Substitutions in a nanobody directed at an Oscillospiraceae thioesterase

A helical glutamine, polar among largely nonpolar neighbours, marked the site addressed on this thioesterase superfamily protein from Oscillospiraceae. Its helix and a nearby strand faced the binder, a nanobody (VHH) of 113 residues. All structures and binding outcomes described here were computed, and none was measured. Residues are numbered sequentially along each chain, not by an antibody convention.

Target sequence: MHMGKSYQVSAKVDEGMLASALGSGDVGVLATPVMLSLMEQAACACVQDCLKEGETTVGAQIDLAHISAVPAGMEITATAEIIKIEGKKVLFKIFCEDREGIVGKGTHLRLIVNRDKFQQRAAAKVK

Starting binder sequence: DVQLVESGGGLVQPGGSLRLSCAASESISNFMWMAWYRQGPGEQRELVAVIMGYDATLYADSVKGRFTISRDNAKNMVYLLMSNLRPEDTAVYYCNRGGRGPWGQGTQVTVSS

Folding the sequences together gives this model.
Amino acid sequence: MHMGKSYQVSAKVDEGMLASALGSGDVGVLATPVMLSLMEQAACACVQDCLKEGETTVGAQIDLAHISAVPAGMEITATAEIIKIEGKKVLFKIFCEDREGIVGKGTHLRLIVNRDKFQQRAAAKVK
Amino acid sequence: DVQLVESGGGLVQPGGSLRLSCAASESISNFMWMAWYRQGPGEQRELVAVIMGYDATLYADSVKGRFTISRDNAKNMVYLLMSNLRPEDTAVYYCNRGGRGPWGQGTQVTVSS
């Protein structure tokens, strides 16, 4: 794990990824939550090979601007790049592009945690 | 719980093509991360390709443009289509659920003239 390490994920926007399909608006364009999901997937992939046995990451903070609309049928690429590492905290620059340019950008903070302990603590809320 | 069985490896000449298959014992969801890894002689296991939620894909730089990961959830199958194979692609290839154990036996790919 080092500053500047980046991973990219690519997807083709389909009808199920649109704001109108998810109920996050009524327009037939790429939903902001789906773009964010791709950015988080890129961030998760970026750190996965650096984690110790039993470790995972969880999302802690998102700052995102959705700059441009994308229709179904277009390919998009989400990139996550490590810009700061502080103990168990990993801060990413995140951005998403289509063939015409940038469609979203921001930052994302992930925390390295023990997977089973984190899951158990969350599940305890249901008691 | 999910058993993953790799197949489709073999001996192929440089420039050739091969399709690897990974059969899952249980349903593969559209959001489950499925990955191919490989381990060459004397090397550590390395990520080759991932298919993720929304069928988003990620490839190692060494295989971009040559390999294609895909899945067929109706058949519980994950595929790796390898084209323009090089000797450096010689390795045991493993299908895995996001890099988590247990690992299967893998399938050997040998690229040799």

In the starting model, the binder's CDR2 lay across strand and helices. Its M52 packed against target V9 and Q41, the glutamine in question, and the backbone of its G53 hydrogen-bonded to Q41. Binder Y54 met target M17, V34 and L38, while binder A56, T57 and L58 followed the strand from target Y7 to S10. In CDR1, W33 rested on target Q41, C44 and A45. In CDR3, G98 hydrogen-bonded to target Q48, and R100 lay near the like charge of target R115. Each variant was made from the best design so far and compared with it.

(1) With G to P at position 98 engineered into the binder, the target was predicted to find it a tighter partner. In CDR3, the glycine's backbone hydrogen bond to target Q48 gave way to packing of the proline against the same residue, and binder Y54 gained a contact with target S37. Proline restricts the backbone where glycine leaves it free, so a stiffer loop may have outweighed the lost bond. The substitution was carried forward.

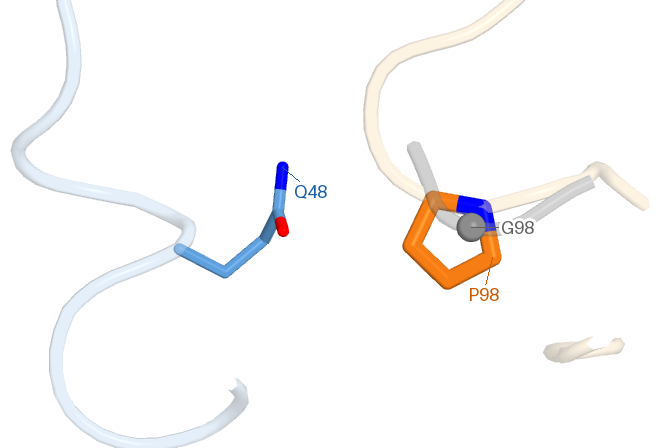
G to P at binder position 98 beside target Q48, with the old side chain in gray, the new one in orange and target residues in blue, as in all close-ups. Only one of the repeated predictions is pictured each time, with dashes for its possible hydrogen bonds; only those that persist from model to model count as bonds in the text.

(2) The substitution of L to V at position 58 severely compromised predicted affinity. Valine in this CDR2 position still packed against target Y7 and V9, as leucine had, so the contacts alone did not explain the loss. Being shorter and branched next to the backbone, it may have filled the space against the strand less well.

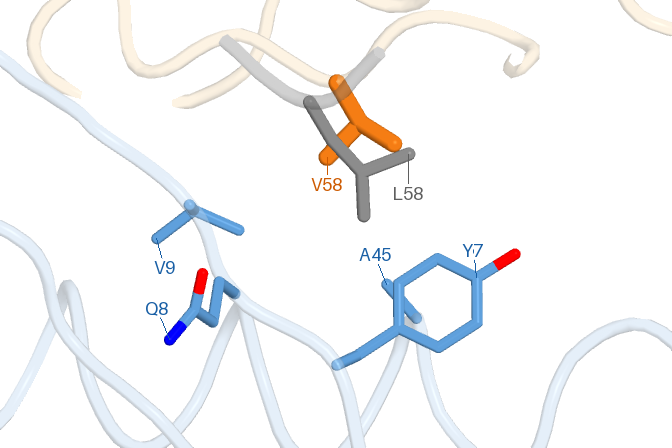
L to V at binder position 58, with target Y7, Q8, V9 and A45.

(3) The variant carrying T to Q at position 57 was predicted to bind about as tightly as the best design so far. Both residues made a backbone-to-backbone hydrogen bond with target S10. Such a bond does not use the side chain, which probably explains why a longer polar one made little difference. T57 was retained.

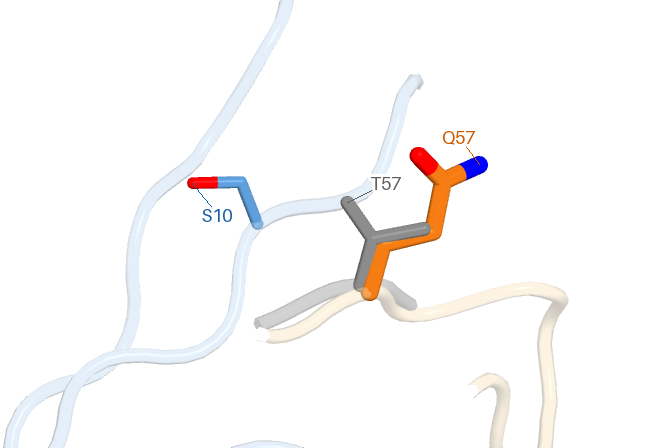
T to Q at binder position 57, with target S10.

(4) With Y to L at position 54 and T to P at position 57, the target was predicted to find the binder a far looser partner. The tyrosine had packed against target M17, V34, S37 and L38, and the threonine had bonded to S10, but the variant could not be placed with confidence. Proline lacks the amide hydrogen often needed for pairing with a strand, and leucine offers less surface than tyrosine. Either change could have been responsible.

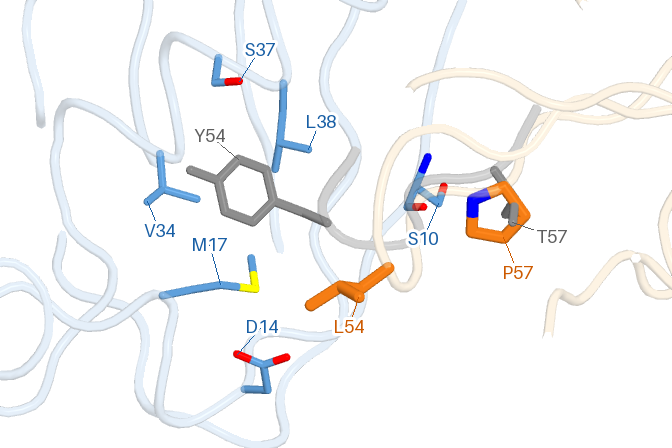
Y to L at binder position 54 and T to P at position 57, laid onto the earlier design's pose, with target S10, M17, V34, S37 and L38.

(5) The substitution of L to Y at position 58 sharply reduced predicted affinity. Leucine had fitted against target Y7 and V9, whereas the tyrosine variant had no reliable binding geometry. Since both a smaller and a larger side chain had fared badly, this spot appeared to select for size and shape as well as nonpolar surface.

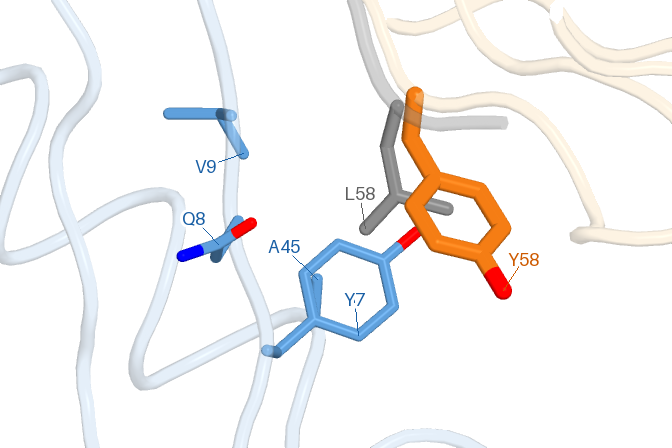
L to Y at binder position 58, with target Y7, Q8, V9 and A45.

(6) The variant carrying M to H at position 52 was predicted to bind far less tightly than the best design so far. Methionine had spanned target V9 on the strand and Q41 on the helix, and with histidine the arrangement of the complex became uncertain. A polar imidazole may have been poorly suited to lying against valine, where its nitrogens could lack hydrogen-bonding partners.

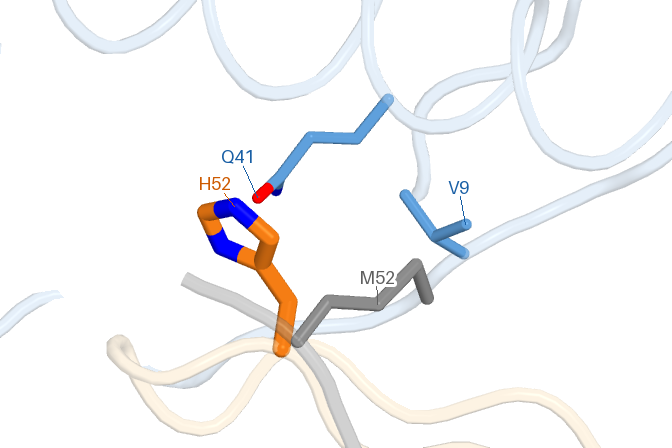
M to H at binder position 52, laid onto the earlier design's pose, with target V9 and Q41.

(7) Given W to Y at position 33, the binder was expected to be a much looser partner for the target. The CDR1 tryptophan had covered target Q41, C44 and A45, and no dependable pose emerged without it. Small side chains such as cysteine and alanine leave a flat patch on a helix, which the broad indole plausibly covered better than a single ring could.

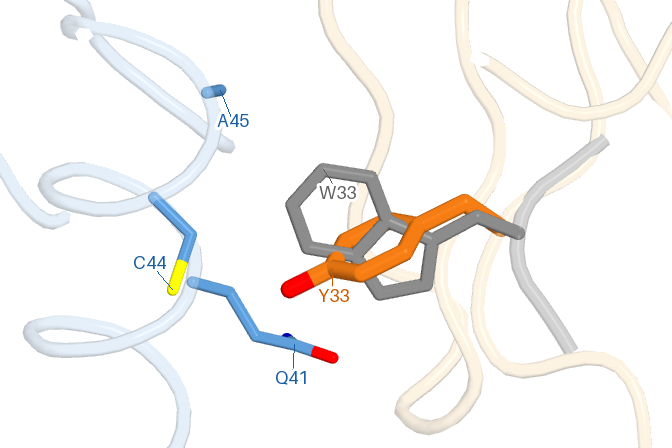
W to Y at binder position 33, laid onto the earlier design's pose, with target Q41, C44 and A45.

(8) The substitution of A to F at position 56 heavily compromised predicted affinity. Alanine had sat against target V9, and the phenylalanine variant could not be docked convincingly. The ring was probably too bulky for a position where CDR2 ran close to the target strand.

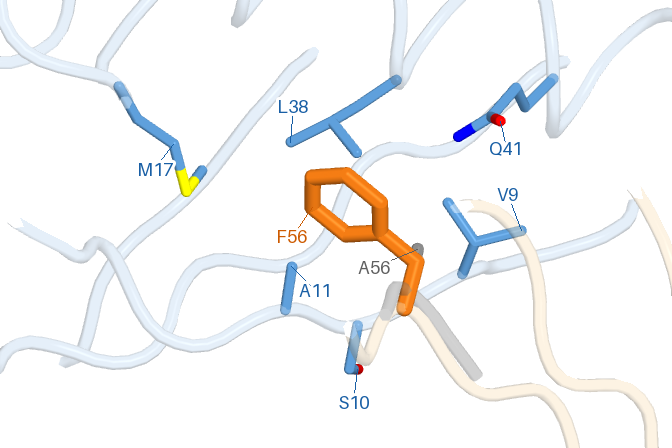
A to F at binder position 56, laid onto the earlier design's pose, with target V9, S10, A11, M17, L38 and Q41.

(9) The variant carrying D to E at position 55 and T to I at position 57 was predicted to bind much more weakly than the best design so far. The aspartate had only grazed target S10, while the threonine had held it through the backbone. The variant's placement was unresolved. The earlier contacts offered no clear explanation, and the two effects could not be separated.

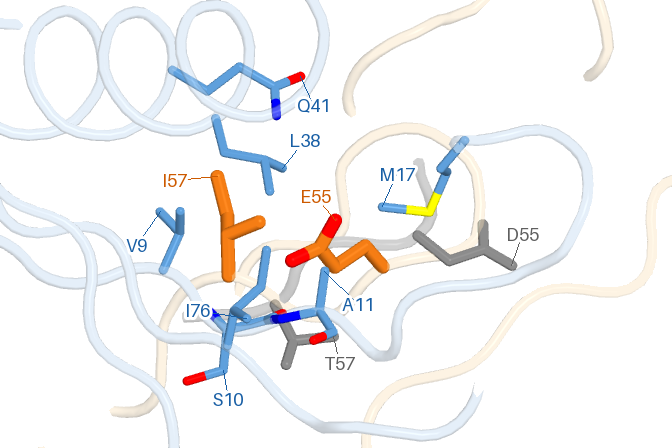
D to E at binder position 55 and T to I at position 57, laid onto the earlier design's pose, with target V9, S10, A11, M17, L38, Q41 and I76.

(10) With Y to H at position 54 and G to D at position 99, the target was predicted to find the binder a far looser partner. The tyrosine had lain on target M17, V34, S37 and L38, and the CDR3 glycine had made only marginal contact with Q48. No trustworthy model of the complex resulted. Histidine may have covered the largely nonpolar patch poorly, or aspartate may have disturbed a loop that relied on glycine.

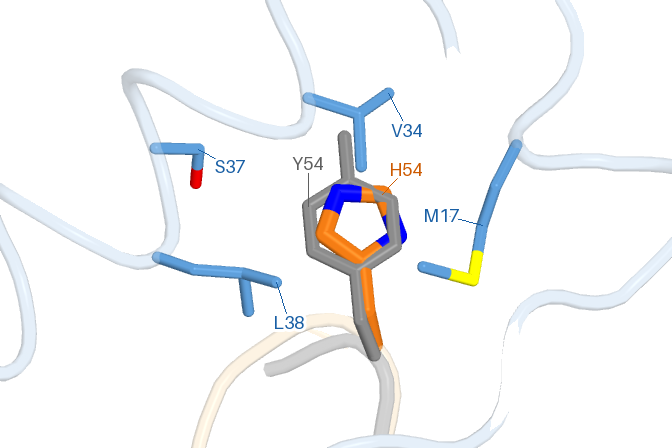
Y to H at binder position 54, with target M17, V34, S37 and L38.

(11) The substitution of P to I at position 98 lowered predicted affinity. Isoleucine packed against target Q48, as proline had. That it did so and still lost ground suggested that proline's value lay in shaping CDR3 more than in supplying a nonpolar contact. P98 was retained.

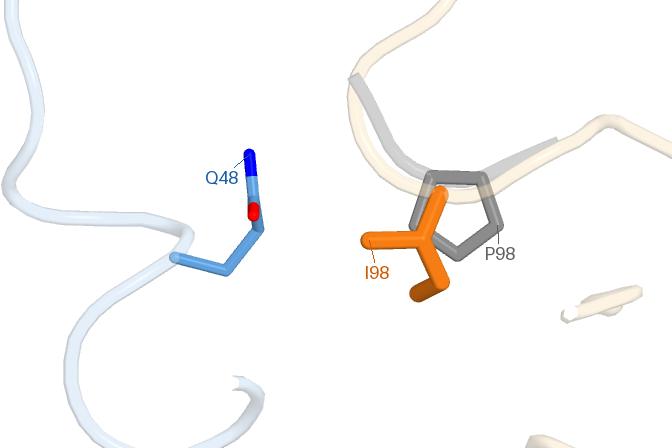
P to I at binder position 98, with target Q48.

(12) The variant carrying A to N at position 56 was predicted to bind far less tightly than the best design so far. Alanine's methyl group had packed on target V9, whereas the asparagine variant had no well-defined position on the target. A polar amide had thus fared as badly as an aromatic ring, consistent with a space that admitted only a small side chain.

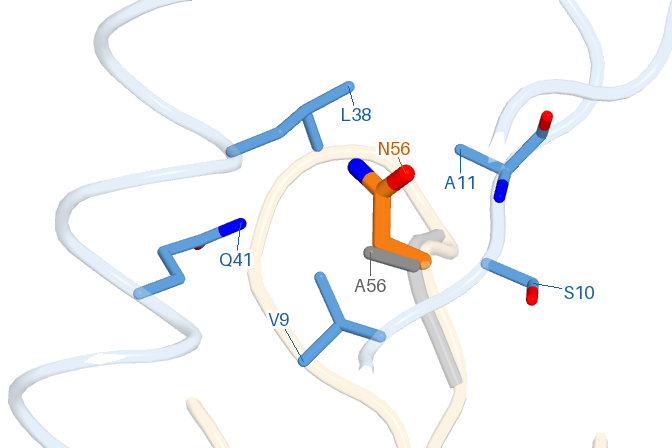
A to N at binder position 56, laid onto the earlier design's pose, with target V9, S10, A11, L38 and Q41.

(13) Given G to D at position 53 and G to H at position 99, the binder was expected to be a much looser partner. G53 had bonded through its backbone to target Q41, and G99 had skimmed Q48. The variant could not be positioned reliably. A charge next to Q41 may have been costly, but both variants that replaced G99 had fared badly, and neither isolated its role.

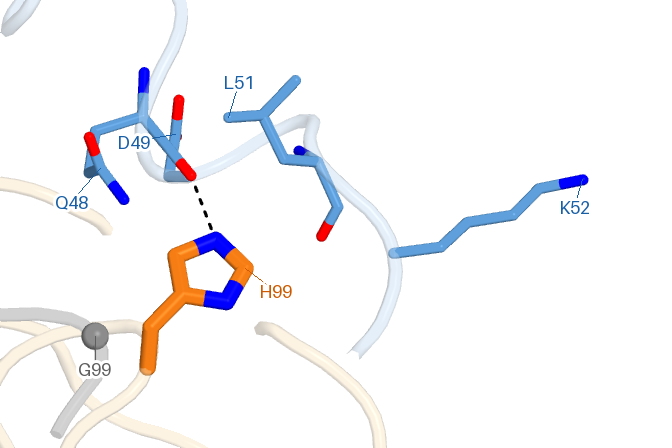
G to H at binder position 99, with target Q48, D49, L51 and K52.

(14) The substitution of M to F at position 52 greatly boosted predicted affinity. Phenylalanine kept methionine's contacts with target V9 and Q41 and also reached A45. In CDR1, binder M32 came to pack on target C44, and binder W33 exchanged target Q41 for Q48. A rigid, wholly nonpolar ring probably filled the space between strand and helix better than flexible methionine, without the polarity of histidine. This variant became the best design so far.

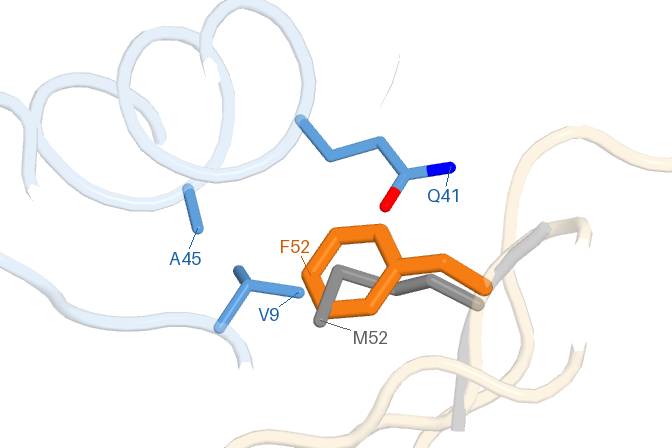
M to F at binder position 52, with target V9, Q41 and A45.

(15) The variant carrying G to T at position 53 and D to N at position 55 was predicted to bind more tightly than the best design so far. Threonine hydrogen-bonded to target Q41, apparently through its hydroxyl, in place of glycine's backbone bond. Asparagine, like aspartate, only brushed target S10. The backbone of binder G99 gained a hydrogen bond to target R115, while binder F52 lost target A45 and binder Y54 lost target L38. The new bonds or the removal of a negative charge may have helped, but neither substitution was tested alone. Both were carried forward.

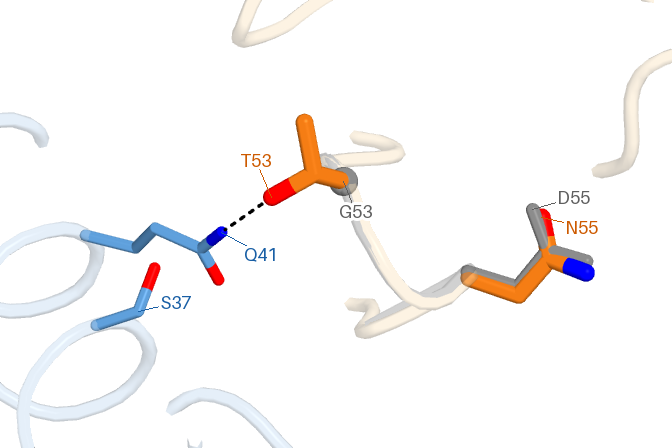
G to T at binder position 53 and D to N at position 55, with target S37 and Q41.

(16) With Y to R at position 54, the target was predicted to find the binder an essentially unchanged partner. Arginine packed against target M17 and V34, as tyrosine had. Elsewhere, binder L58 gained target Q8 and binder P98 lost target Q48. Arginine's long chain and flat guanidinium group may have stood in for the ring. Y54 was retained.

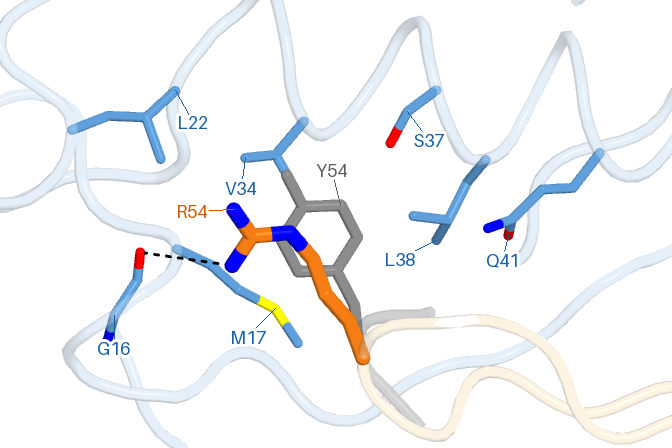
Y to R at binder position 54, with target M17, L22, V34, S37, L38 and Q41.

(17) The substitutions of F to Y at position 52 and R to Y at position 100 together severely compromised predicted affinity. Y52 still packed on target V9 and Q41. Y100 packed on target R115, as arginine had, without the like-charge pairing. The contacts therefore did not account for the loss. A hydroxyl at position 52 may have been unwelcome, in keeping with the histidine result, but a cost at position 100 could not be excluded.

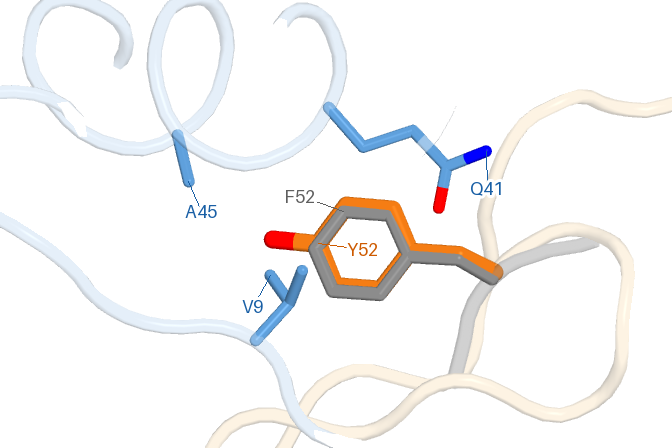
F to Y at binder position 52, with target V9, Q41 and A45.

(18) The variant carrying Y to K at position 54 was predicted to bind far less tightly than the best design so far. Tyrosine had rested on target M17 and V34, while lysine left the binding mode in doubt. Because arginine had been tolerated, positive charge alone was an unlikely cause. Lysine lacks the flat group at the end of a long reach that tyrosine and arginine share, which may have mattered more.

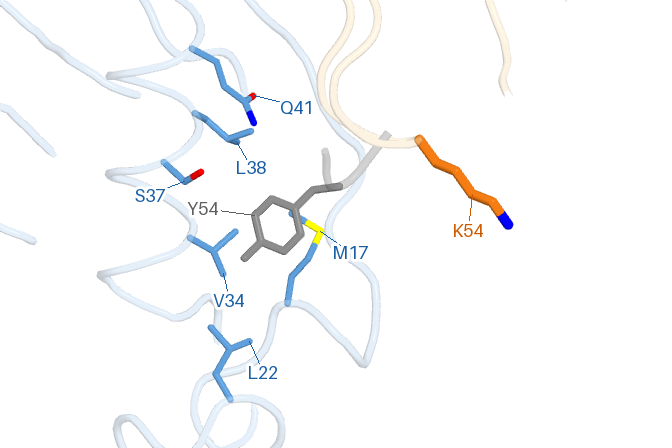
Y to K at binder position 54, laid onto the earlier design's pose, with target M17, L22, V34, S37, L38 and Q41.

(19) Given T to L at position 57, the binder was expected to hold the target about as well as before. The backbone hydrogen bond with target S10 persisted, and binder Y54 regained target L38. Like glutamine, leucine supported the inference that this position acted mainly through its backbone. T57 was retained.

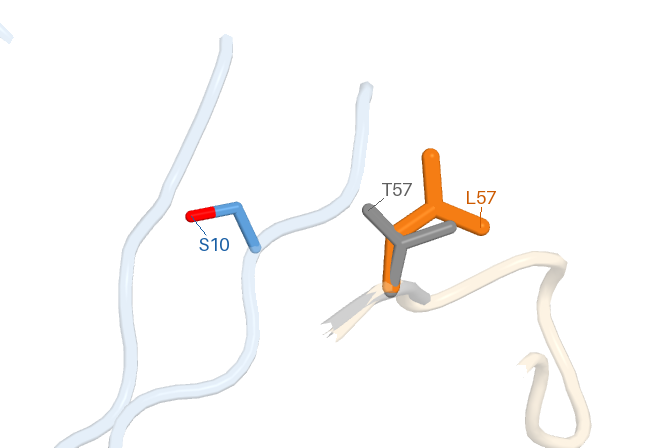
T to L at binder position 57, with target S10.

The best design overall was variant 15, which combined M to F at position 52, G to T at position 53, D to N at position 55 and G to P at position 98. It was predicted to bind far more tightly than the starting design, and its interface was modelled with confidence.

Final binder sequence: DVQLVESGGGLVQPGGSLRLSCAASESISNFMWMAWYRQGPGEQRELVAVIFTYNATLYADSVKGRFTISRDNAKNMVYLLMSNLRPEDTAVYYCNRPGRGPWGQGTQVTVSS

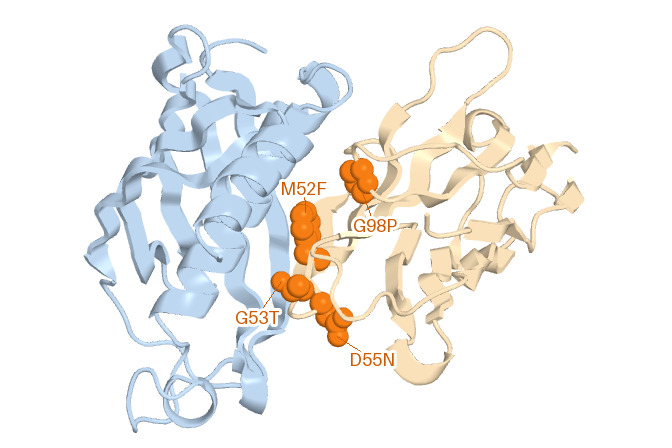
The whole final complex, with the target in pale blue, the binder in pale orange and the side chains that differ from the start as orange spheres.

The predictions favored a binder that bridged the target's strand and helix with closely fitted nonpolar side chains. Phenylalanine was preferred at binder position 52, against target V9 and Q41, as were tryptophan at 33, over C44, A45 and Q48, and leucine at 58, against Y7 and V9. Binder position 54 did best with the long, flat-ended tyrosine or arginine on target M17 and V34, and position 56 with small alanine. Position 57 supplied a backbone bond to target S10 and accepted threonine, glutamine or leucine. Threonine at 53, bonded to target Q41, was favored in combination with asparagine at 55. In CDR3, the models favored proline at 98 beside target Q48, with G99 bonded to target R115.

The predictions argued against histidine at binder position 52, tyrosine at 33, valine or tyrosine at 58, larger residues at 56, lysine at 54 and, less strongly, isoleucine at 98. Other changes, including proline or isoleucine at 57, tyrosine at 52 and replacements of G99, were disfavored only in pairs, so their individual costs remained uncertain.